User: The DUF309 domain-containing protein from Ignavibacteria offers a helical surface where aromatic and other greasy side chains lie beside charged ones. How can a minibinder cover the former while satisfying the latter?

Target: MDNISVGIALFNDCDFFAAHDFFEHCWMDCEQADRNFYQGLVQVSVGSYHLISGNYKGCLSQYKKSSKKLSKYLPVHQNINLALLLNAIEPITKDLGDSLKNVDPKMFGNRIPKIEVTK

Starting binder: SEEEINETGFQLLLIIRPIKDREVEEARRIAIAAGLSPKETREAVMAVRMAFINLMYGGPLAEEF

Folding the sequences together gives this model.
């Protein structure tokens, strides 16, 4: 299924491995105007996978890249509220950038990003 | 340049993704032929998928993605 809704559901279930895999497929098949959009969704999915896996350097790297790519599609693209998504990952990116060596895994347990659809 | 990095990443995606899909299918077929349980088969396939996520996002190529 190439419907973006499938990738969103996977992401929101915290199945970030499956979400990244789905968005990679979208990235391969999309029109050129959407390549950075889908790559950005891959990057936030991989970043979130790293976050729950304790790879905070990987999370920081991918969230920075995703923020840069997705910001070009602000505030909403394909019914995804990108403003809310970027607002969720930016504080995590800042906290990780400030304290990579002193990360307490409990700092992020209730902060796992979700993708919200606008109506 | 940012455009050159993004284009290289896309070209690498086009190369690597079909290879991954083939290797995953092959791993599944080998596991089934070897008589592995459904759980063991899923684990073997996941190991192959994990190797590719590390190749693309965890090693030297990660700068392109």
């Amino acid at each position: 299924m190439d419907n973006i809704s499938v990738g969103i559901a996977l992401f929101n279930d915290c199945d970030f491995f499956a979400a990244h895999d789905f968005f990679e497929h979208c990235w391969m098949d999309c029109e050129q105007a959407d390549r950075n959009f889908y790559q950005g969704l891959v990057q936030v999915s991989v970043g979130s996978y790293h976050l729950i896996s304790g790879n905070y350097k990987g999370c920081l790297s991918q969230y920075k890249k995703s923020s840069k790519k997705l910001s070009k599609y602000l505030p909403v693209h394909q019914n995804i509220n990108l403003a809310l998504l970027l607002n969720a990952i930016e504080p995590i990116t800042k906290d990780l950038g400030d304290s990579l060596k002193n990360v307490d895994p409990k700092m992020f347990g209730n902060r796992i990003p979700k993708i919200e659809v606008t109506k | 340049s940012e455009e050159e990095i993004n284009e290289t990443g896309f070209q690498l995606l086009l190369i690597i993704r079909p290879i991954k899909d083939r290797e995953v299918e092959e791993a599944r077929r080998i596991a089934i032929a070897a008589g592995l349980s459904p759980k063991e088969t899923r684990e073997a396939v996941m190991a192959v998928r994990m190797a590719f996520i590390n190749l693309m996002y965890g090693g030297p190529l990660a700068e392109e993605f």

Expert: This binder uses two helices and a terminal loop. All structures and outcomes here are computed, with none measured in an experiment. Swaps are always in the binder, and each trial is compared with the current lead.

User: The first trial makes Glu2 to Gln, Leu13 to Glu and Glu63 to Ala. What happens?

Expert: Glu2 pairs with target Lys68 and Lys72, Leu13 in helix 1 rests against target Glu24, Trp27 and Met28, and Glu63 grazes target Lys65. Predicted affinity falls sharply. No reliable pose emerges, but Glu13 may repel target Glu24.

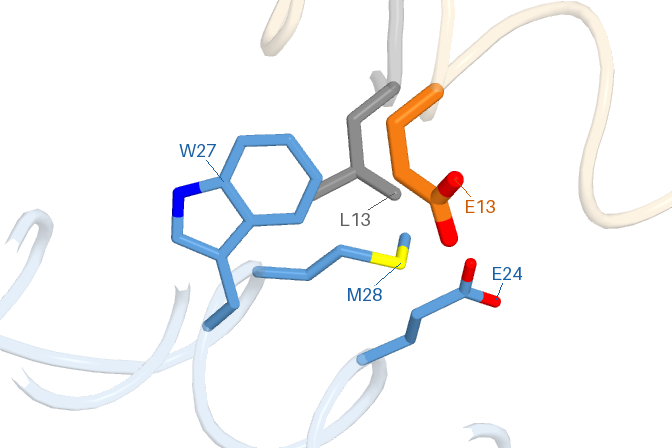
Leu13 to Glu near target Glu24, Trp27 and Met28, with the old side chain gray, the new orange and target residues blue. In every panel, a dashed line is a polar contact in that particular model; the discussion ignores those that don't recur across predictions.

User: What about Phe10 to Gln, Arg17 to Leu and Glu63 to Phe?

Expert: Phe10 touches target Trp27 and Arg35, Arg17 forms salt bridges with target Asp21 and Glu24, and Glu63 is peripheral. The variant is predicted to bind worse. Its placement is uncertain, though leucine cannot replace those bridges.

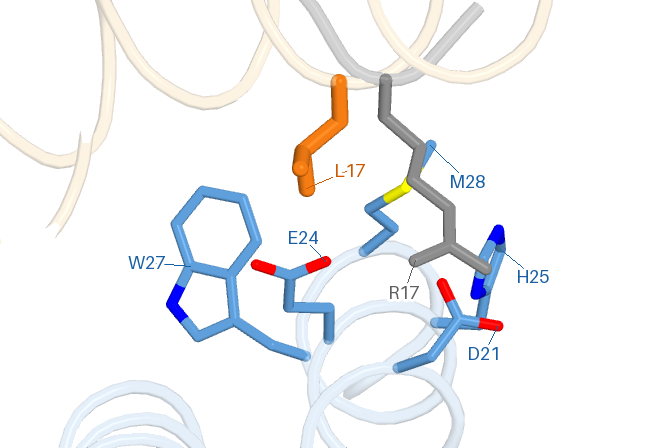
Arg17 to Leu beside target Asp21, Glu24 and Met28.

User: And Met56 to Leu, Tyr57 to Leu and Phe65 to Tyr?

Expert: Met56 skims target Glu24, while Tyr57 in helix 2 hydrogen-bonds to it and covers target Val42 and Val46. Phe65 meets target Trp27. The set is computed to be strongly unfavorable, with no dependable pose. Losing the ring and hydroxyl of Tyr57 may contribute.

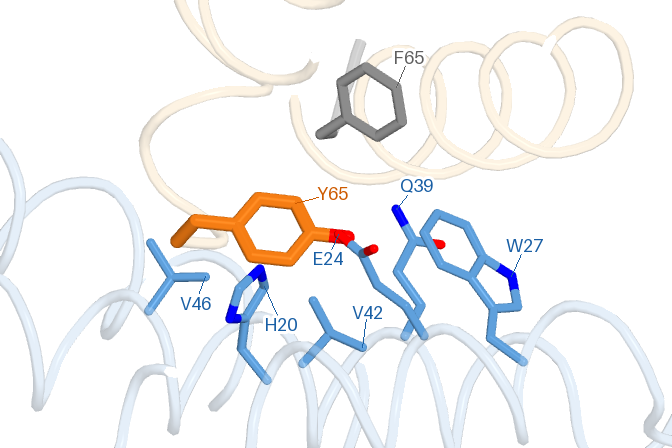
Phe65 to Tyr, overlaid on the earlier pose, near target Trp27 and Gln39.

User: Arg49 to Met with Met56 to Asn?

Expert: Arg49 leans on target Phe17, and Met56 just reaches target Glu24. This pair comes out behind in the prediction. Without a trustworthy structure, the cause is unclear.

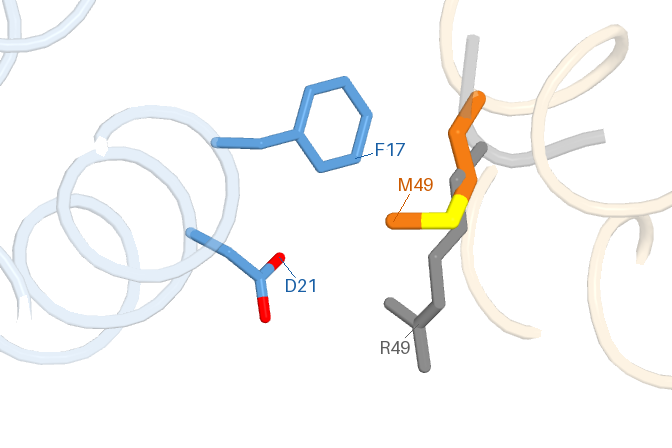
Arg49 to Met beside target Phe17 and Asp21.

User: Leu13 to Val with Ile53 to Phe?

Expert: Leu13 touches target Glu24, Trp27 and Met28, and Ile53 in helix 2 meets target Phe17, His20 and Tyr49. Predicted affinity rises greatly, and both swaps enter the current lead. Phe53 additionally reaches target Val46 and His50, while Val13 loses target Glu24. The larger ring probably fills this aromatic pocket better, although neither swap is tested alone.

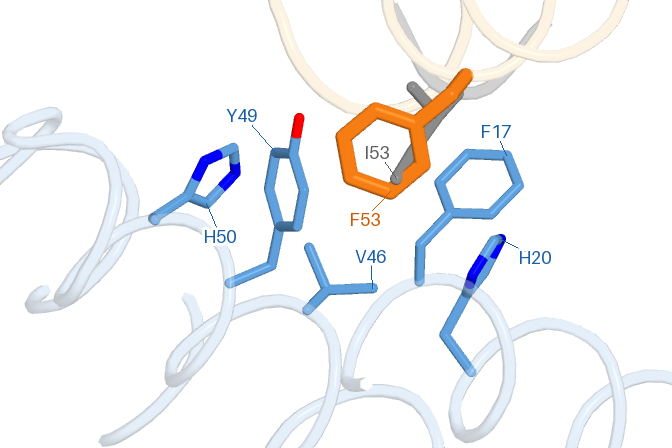
Ile53 to Phe among target Phe17, His20, Val46, Tyr49 and His50.

User: How about Arg17 to Ile and Phe65 to Asp?

Expert: Arg17 bridges target Asp21 and Glu24, and the Phe65 backbone hydrogen-bonds to target Gln43. The swaps are predicted to destabilize the complex severely. Ile17 touches target Glu24, His25 and Met28, and Asp65 finds no lasting partner. Removing a positive charge from the acidic patch is a plausible cost.

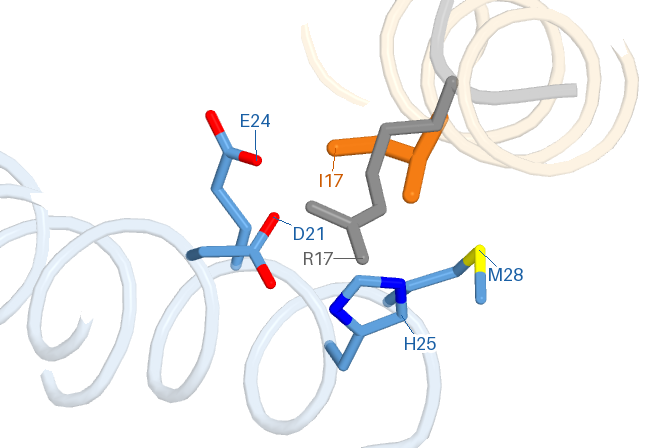
Arg17 to Ile near target Asp21, Glu24, His25 and Met28.

User: Phe10 to Gln, Leu14 to Val and Phe53 to Leu?

Expert: Phe10 now contacts target Trp27, Gln39 and Val42, Leu14 covers target Trp27 and Met28, and Phe53 occupies the pocket. This trial comes out far behind in the prediction. The pose shifts, Val14 loses target Trp27 and Leu53 loses target His50. Gln10 gains hydrogen bonds to target Arg35 and the Trp27 backbone, but these apparently cannot offset thinner packing.

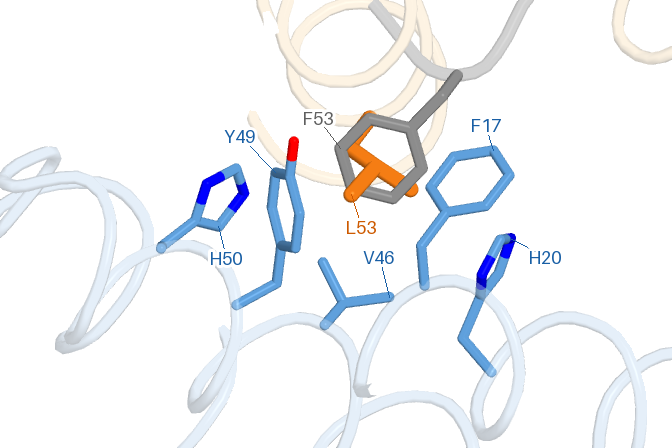
Phe53 to Leu among target Phe17, Tyr49 and His50.

User: What of Asn6 to Gln, Phe10 to Tyr and Tyr57 to Asn?

Expert: Asn6 hydrogen-bonds to target Gln39, Gln43 and Lys69, and Phe10 lies against target Trp27. Tyr57 touches target His20 and Val46 and bonds to Glu24 and His50. Predicted affinity falls steeply. Tyr10 bonds to the target Met28 backbone, but Gln6 makes only faint contacts and Asn57 keeps just target Val46. The lost hydrogen bonds and missing ring at 57 probably matter.

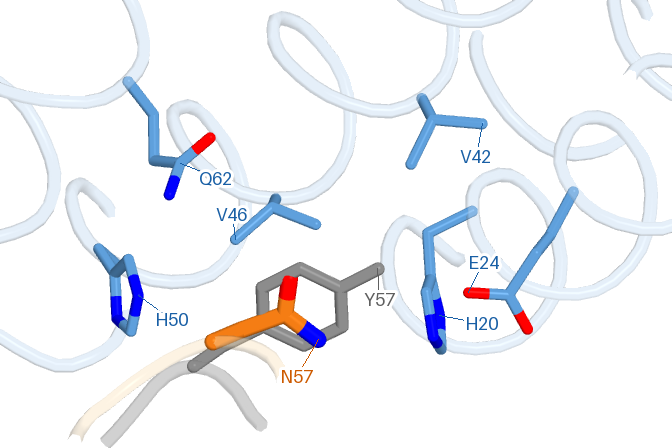
Tyr57 to Asn near target His20, Glu24 and Val46.

User: Glu7 to Gln with Phe53 to Tyr?

Expert: Glu7 hydrogen-bonds to target Asn36, and Phe53 spans the pocket from target Phe17 to His50. Predicted affinity is essentially unchanged, so the current lead stays. Gln7 has no persistent contact, and Tyr53 keeps the pocket partners except His50. This suggests that either ring fits and that the Glu7 bond is dispensable.

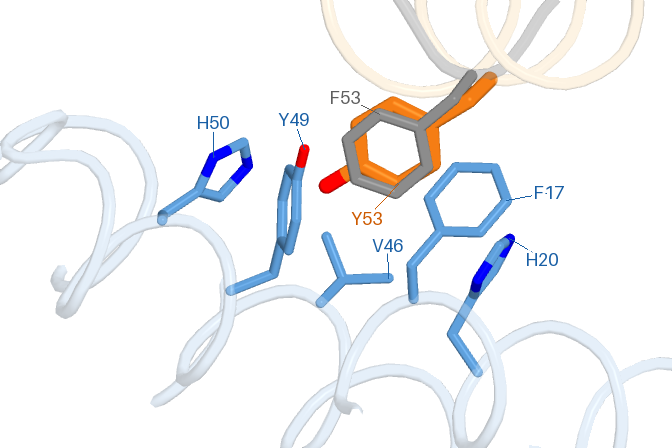
Phe53 to Tyr among target Phe17, His20 and His50.

User: Gln11 to Tyr with Tyr57 to His?

Expert: Gln11 touches target Trp27, while Tyr57 engages target His20, Glu24, Val46 and His50. The variant is predicted to bind much worse. Tyr11 still meets target Trp27, but His57 retains only target Val46. Histidine may be too short to reach the carboxylate as tyrosine does.

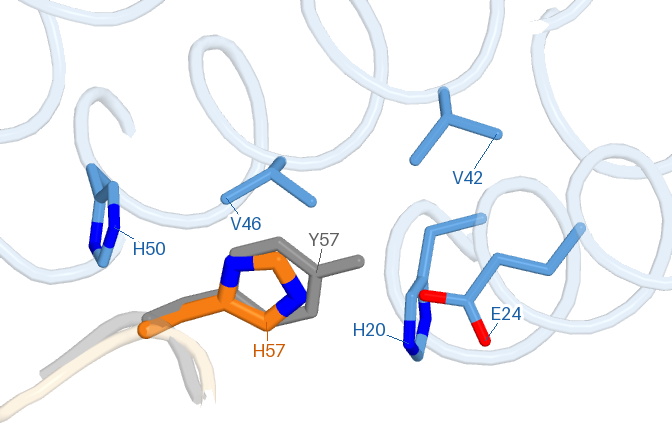
Tyr57 to His beside target His20, Glu24 and Val46.

User: And Phe10 to Lys with Phe65 to Ser?

Expert: Phe10 covers target Trp27, Gln39 and Val42, and Phe65 bonds through its backbone to target Gln43. The pair is computed to be highly unfavorable. The pose is unresolved, but lysine probably replaces a ring poorly against tryptophan, especially near positive target Arg35.

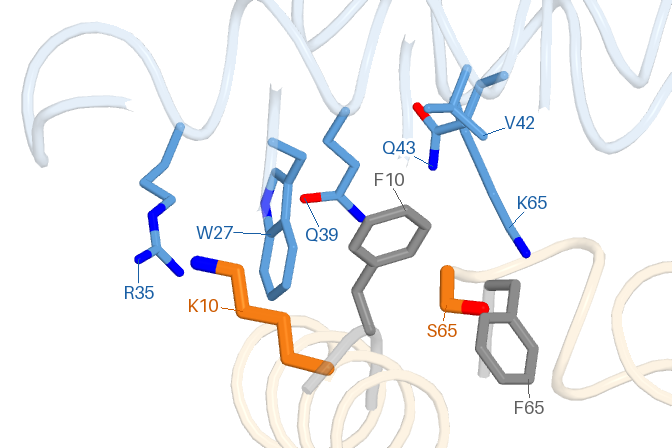
Phe10 to Lys and Phe65 to Ser, overlaid on the earlier pose, near target Trp27, Arg35 and Gln43.

User: Phe53 to Arg with Tyr57 to Ile?

Expert: Both rings contact target His20 and Val46. Predicted affinity falls a long way, and the binder cannot be placed reliably. Removing neighboring rings plausibly undermines the packing of helix 2.

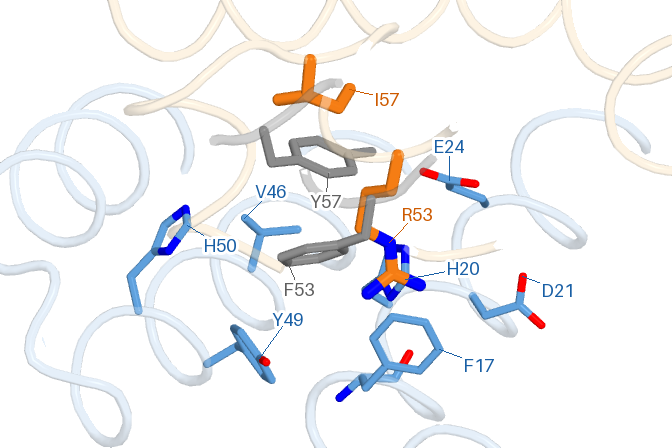
Phe53 to Arg and Tyr57 to Ile, overlaid on the earlier pose, near target His20, Glu24 and Val46.

User: How do Leu14 to Trp, Tyr57 to Val and Ala62 to Tyr fare?

Expert: Leu14 sits against target Trp27 and Met28, Tyr57 bonds to target Glu24, and the Ala62 backbone bonds to target Lys65. The swaps are predicted to destabilize the complex greatly. No clear pose results. Valine lacks tyrosine's reach and hydroxyl, and the new rings might cause crowding.

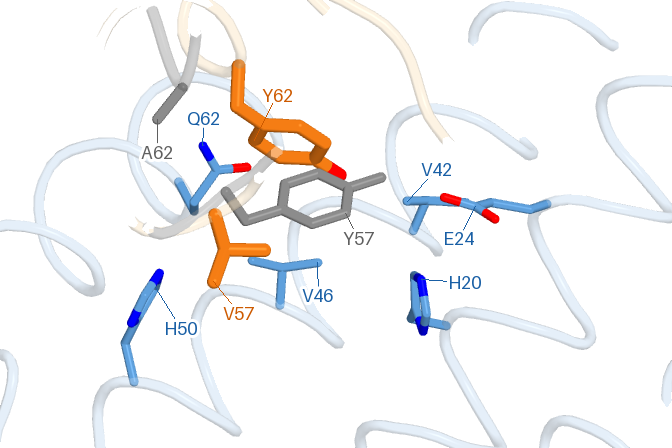
Tyr57 to Val and Ala62 to Tyr near target Glu24, Val46 and Gln62.

User: Met46 to Leu, Arg49 to Lys and Phe53 to Arg?

Expert: All three old side chains touch target Phe17. The variant comes out far behind in the prediction. Lys49 keeps that contact, Leu46 loses it, and Arg53 meets only target Phe17 and Tyr49. A flexible, charged side chain seems ill suited to this pocket.

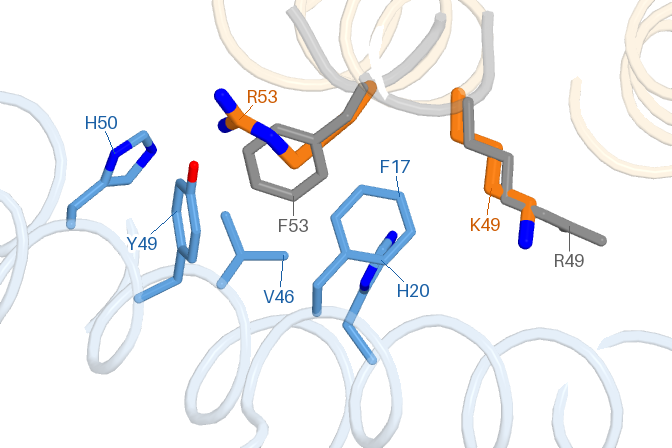
Phe53 to Arg and Arg49 to Lys beside target Phe17 and Tyr49.

User: Gln11 to Trp with Val13 to Glu?

Expert: Both old residues contact target Trp27, and Val13 also meets target Met28. The variant is predicted to bind far worse, with its geometry uncertain. As in the first trial, glutamate at 13 may be costly against a greasy patch bordered by target Glu24.

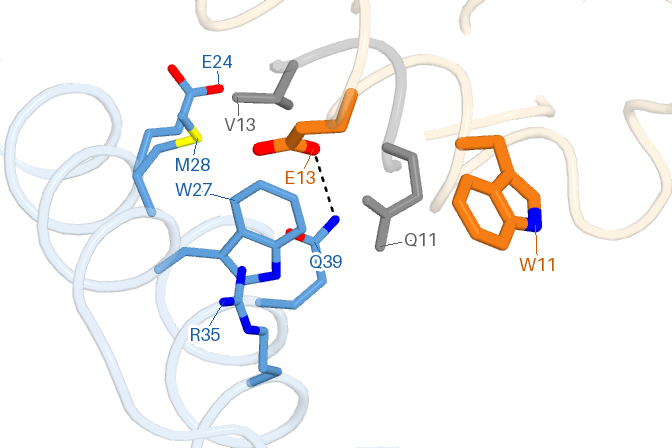
Val13 to Glu and Gln11 to Trp near target Glu24, Trp27 and Met28.

User: What about Phe10 to Ser and Phe53 to Met?

Expert: Phe10 touches target Trp27, Gln39 and Val42, and Phe53 fills the pocket. The combination is computed to be very unfavorable. Ser10 keeps only target Trp27, and Met53 misses target His50. Reduced packing probably contributes, as may repulsion where binder Asp21 approaches the target's own Asp21.

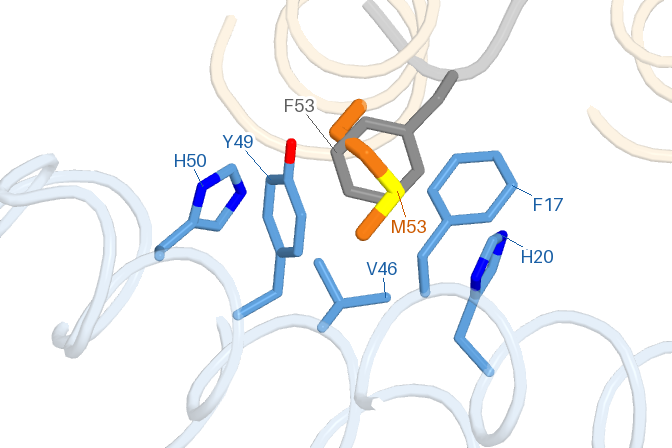
Phe53 to Met among target Phe17, Tyr49 and His50.

User: Phe10 to Tyr, Val13 to Leu and Glu64 to Tyr?

Expert: Phe10 and Val13 share target Trp27, while Glu64 in the loop has no regular partner. Predicted affinity rises, making this the current lead. Tyr10 contacts target Trp27, Met28 and Arg35 and hydrogen-bonds to the Met28 backbone. Leu13 regains target Glu24, and Tyr64 brushes target Gln39. Keeping a ring while adding a hydrogen bond may help, but Tyr10 also appears in the much weaker prediction with Gln6 and Asn57, and no swap here is isolated.

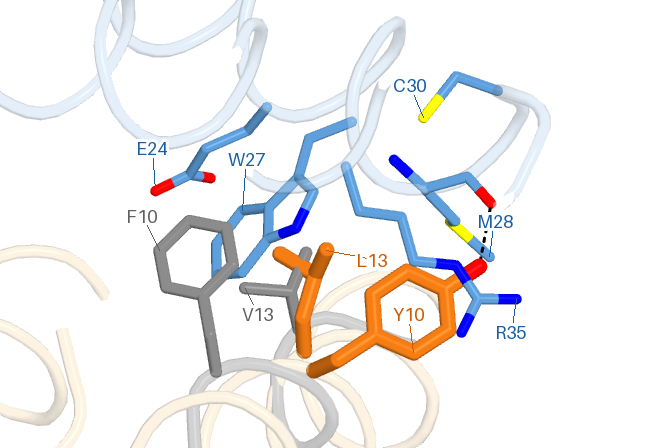
Phe10 to Tyr and Val13 to Leu near target Trp27, Met28 and Arg35, with the old binder overlaid on the new pose.

User: Which design ranks best overall?

Expert: That last variant, which is predicted to bind far better than the start. It differs by Phe10 to Tyr, Ile53 to Phe and Glu64 to Tyr.

Final binder: SEEEINETGYQLLLIIRPIKDREVEEARRIAIAAGLSPKETREAVMAVRMAFFNLMYGGPLAEYF

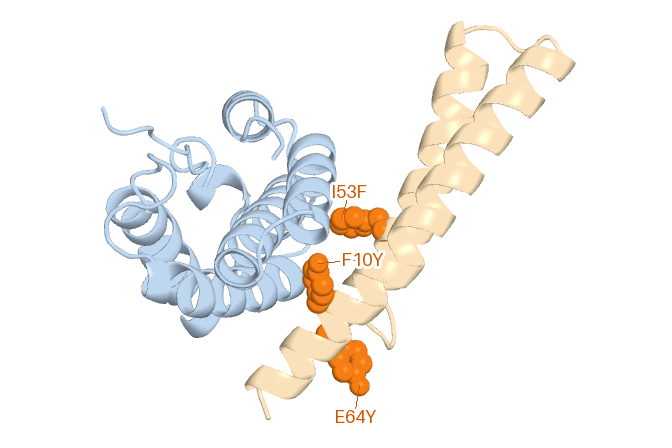
The final complex, with the target pale blue, the binder pale orange and side chains that differ from the start as orange spheres.

User: So what does this target want from a binder?

Expert: The predictions favor aromatic anchors supported by polar contacts, though grouped swaps leave individual roles inferred. On helix 2, they favor Phe or Tyr at 53, in the pocket of target Phe17, His20, Val46 and Tyr49, and Tyr57 to reach target Glu24. On helix 1, they favor Tyr or Phe at 10, Leu or Val at 13 and Leu14 over target Trp27 and Met28, with Arg17 pairing with target Asp21 and Glu24. They argue against nonaromatic residues at 10 or 53, an acid at 13, a hydrophobic residue at 17, and every replacement tried for Tyr57 or the loop's Phe65.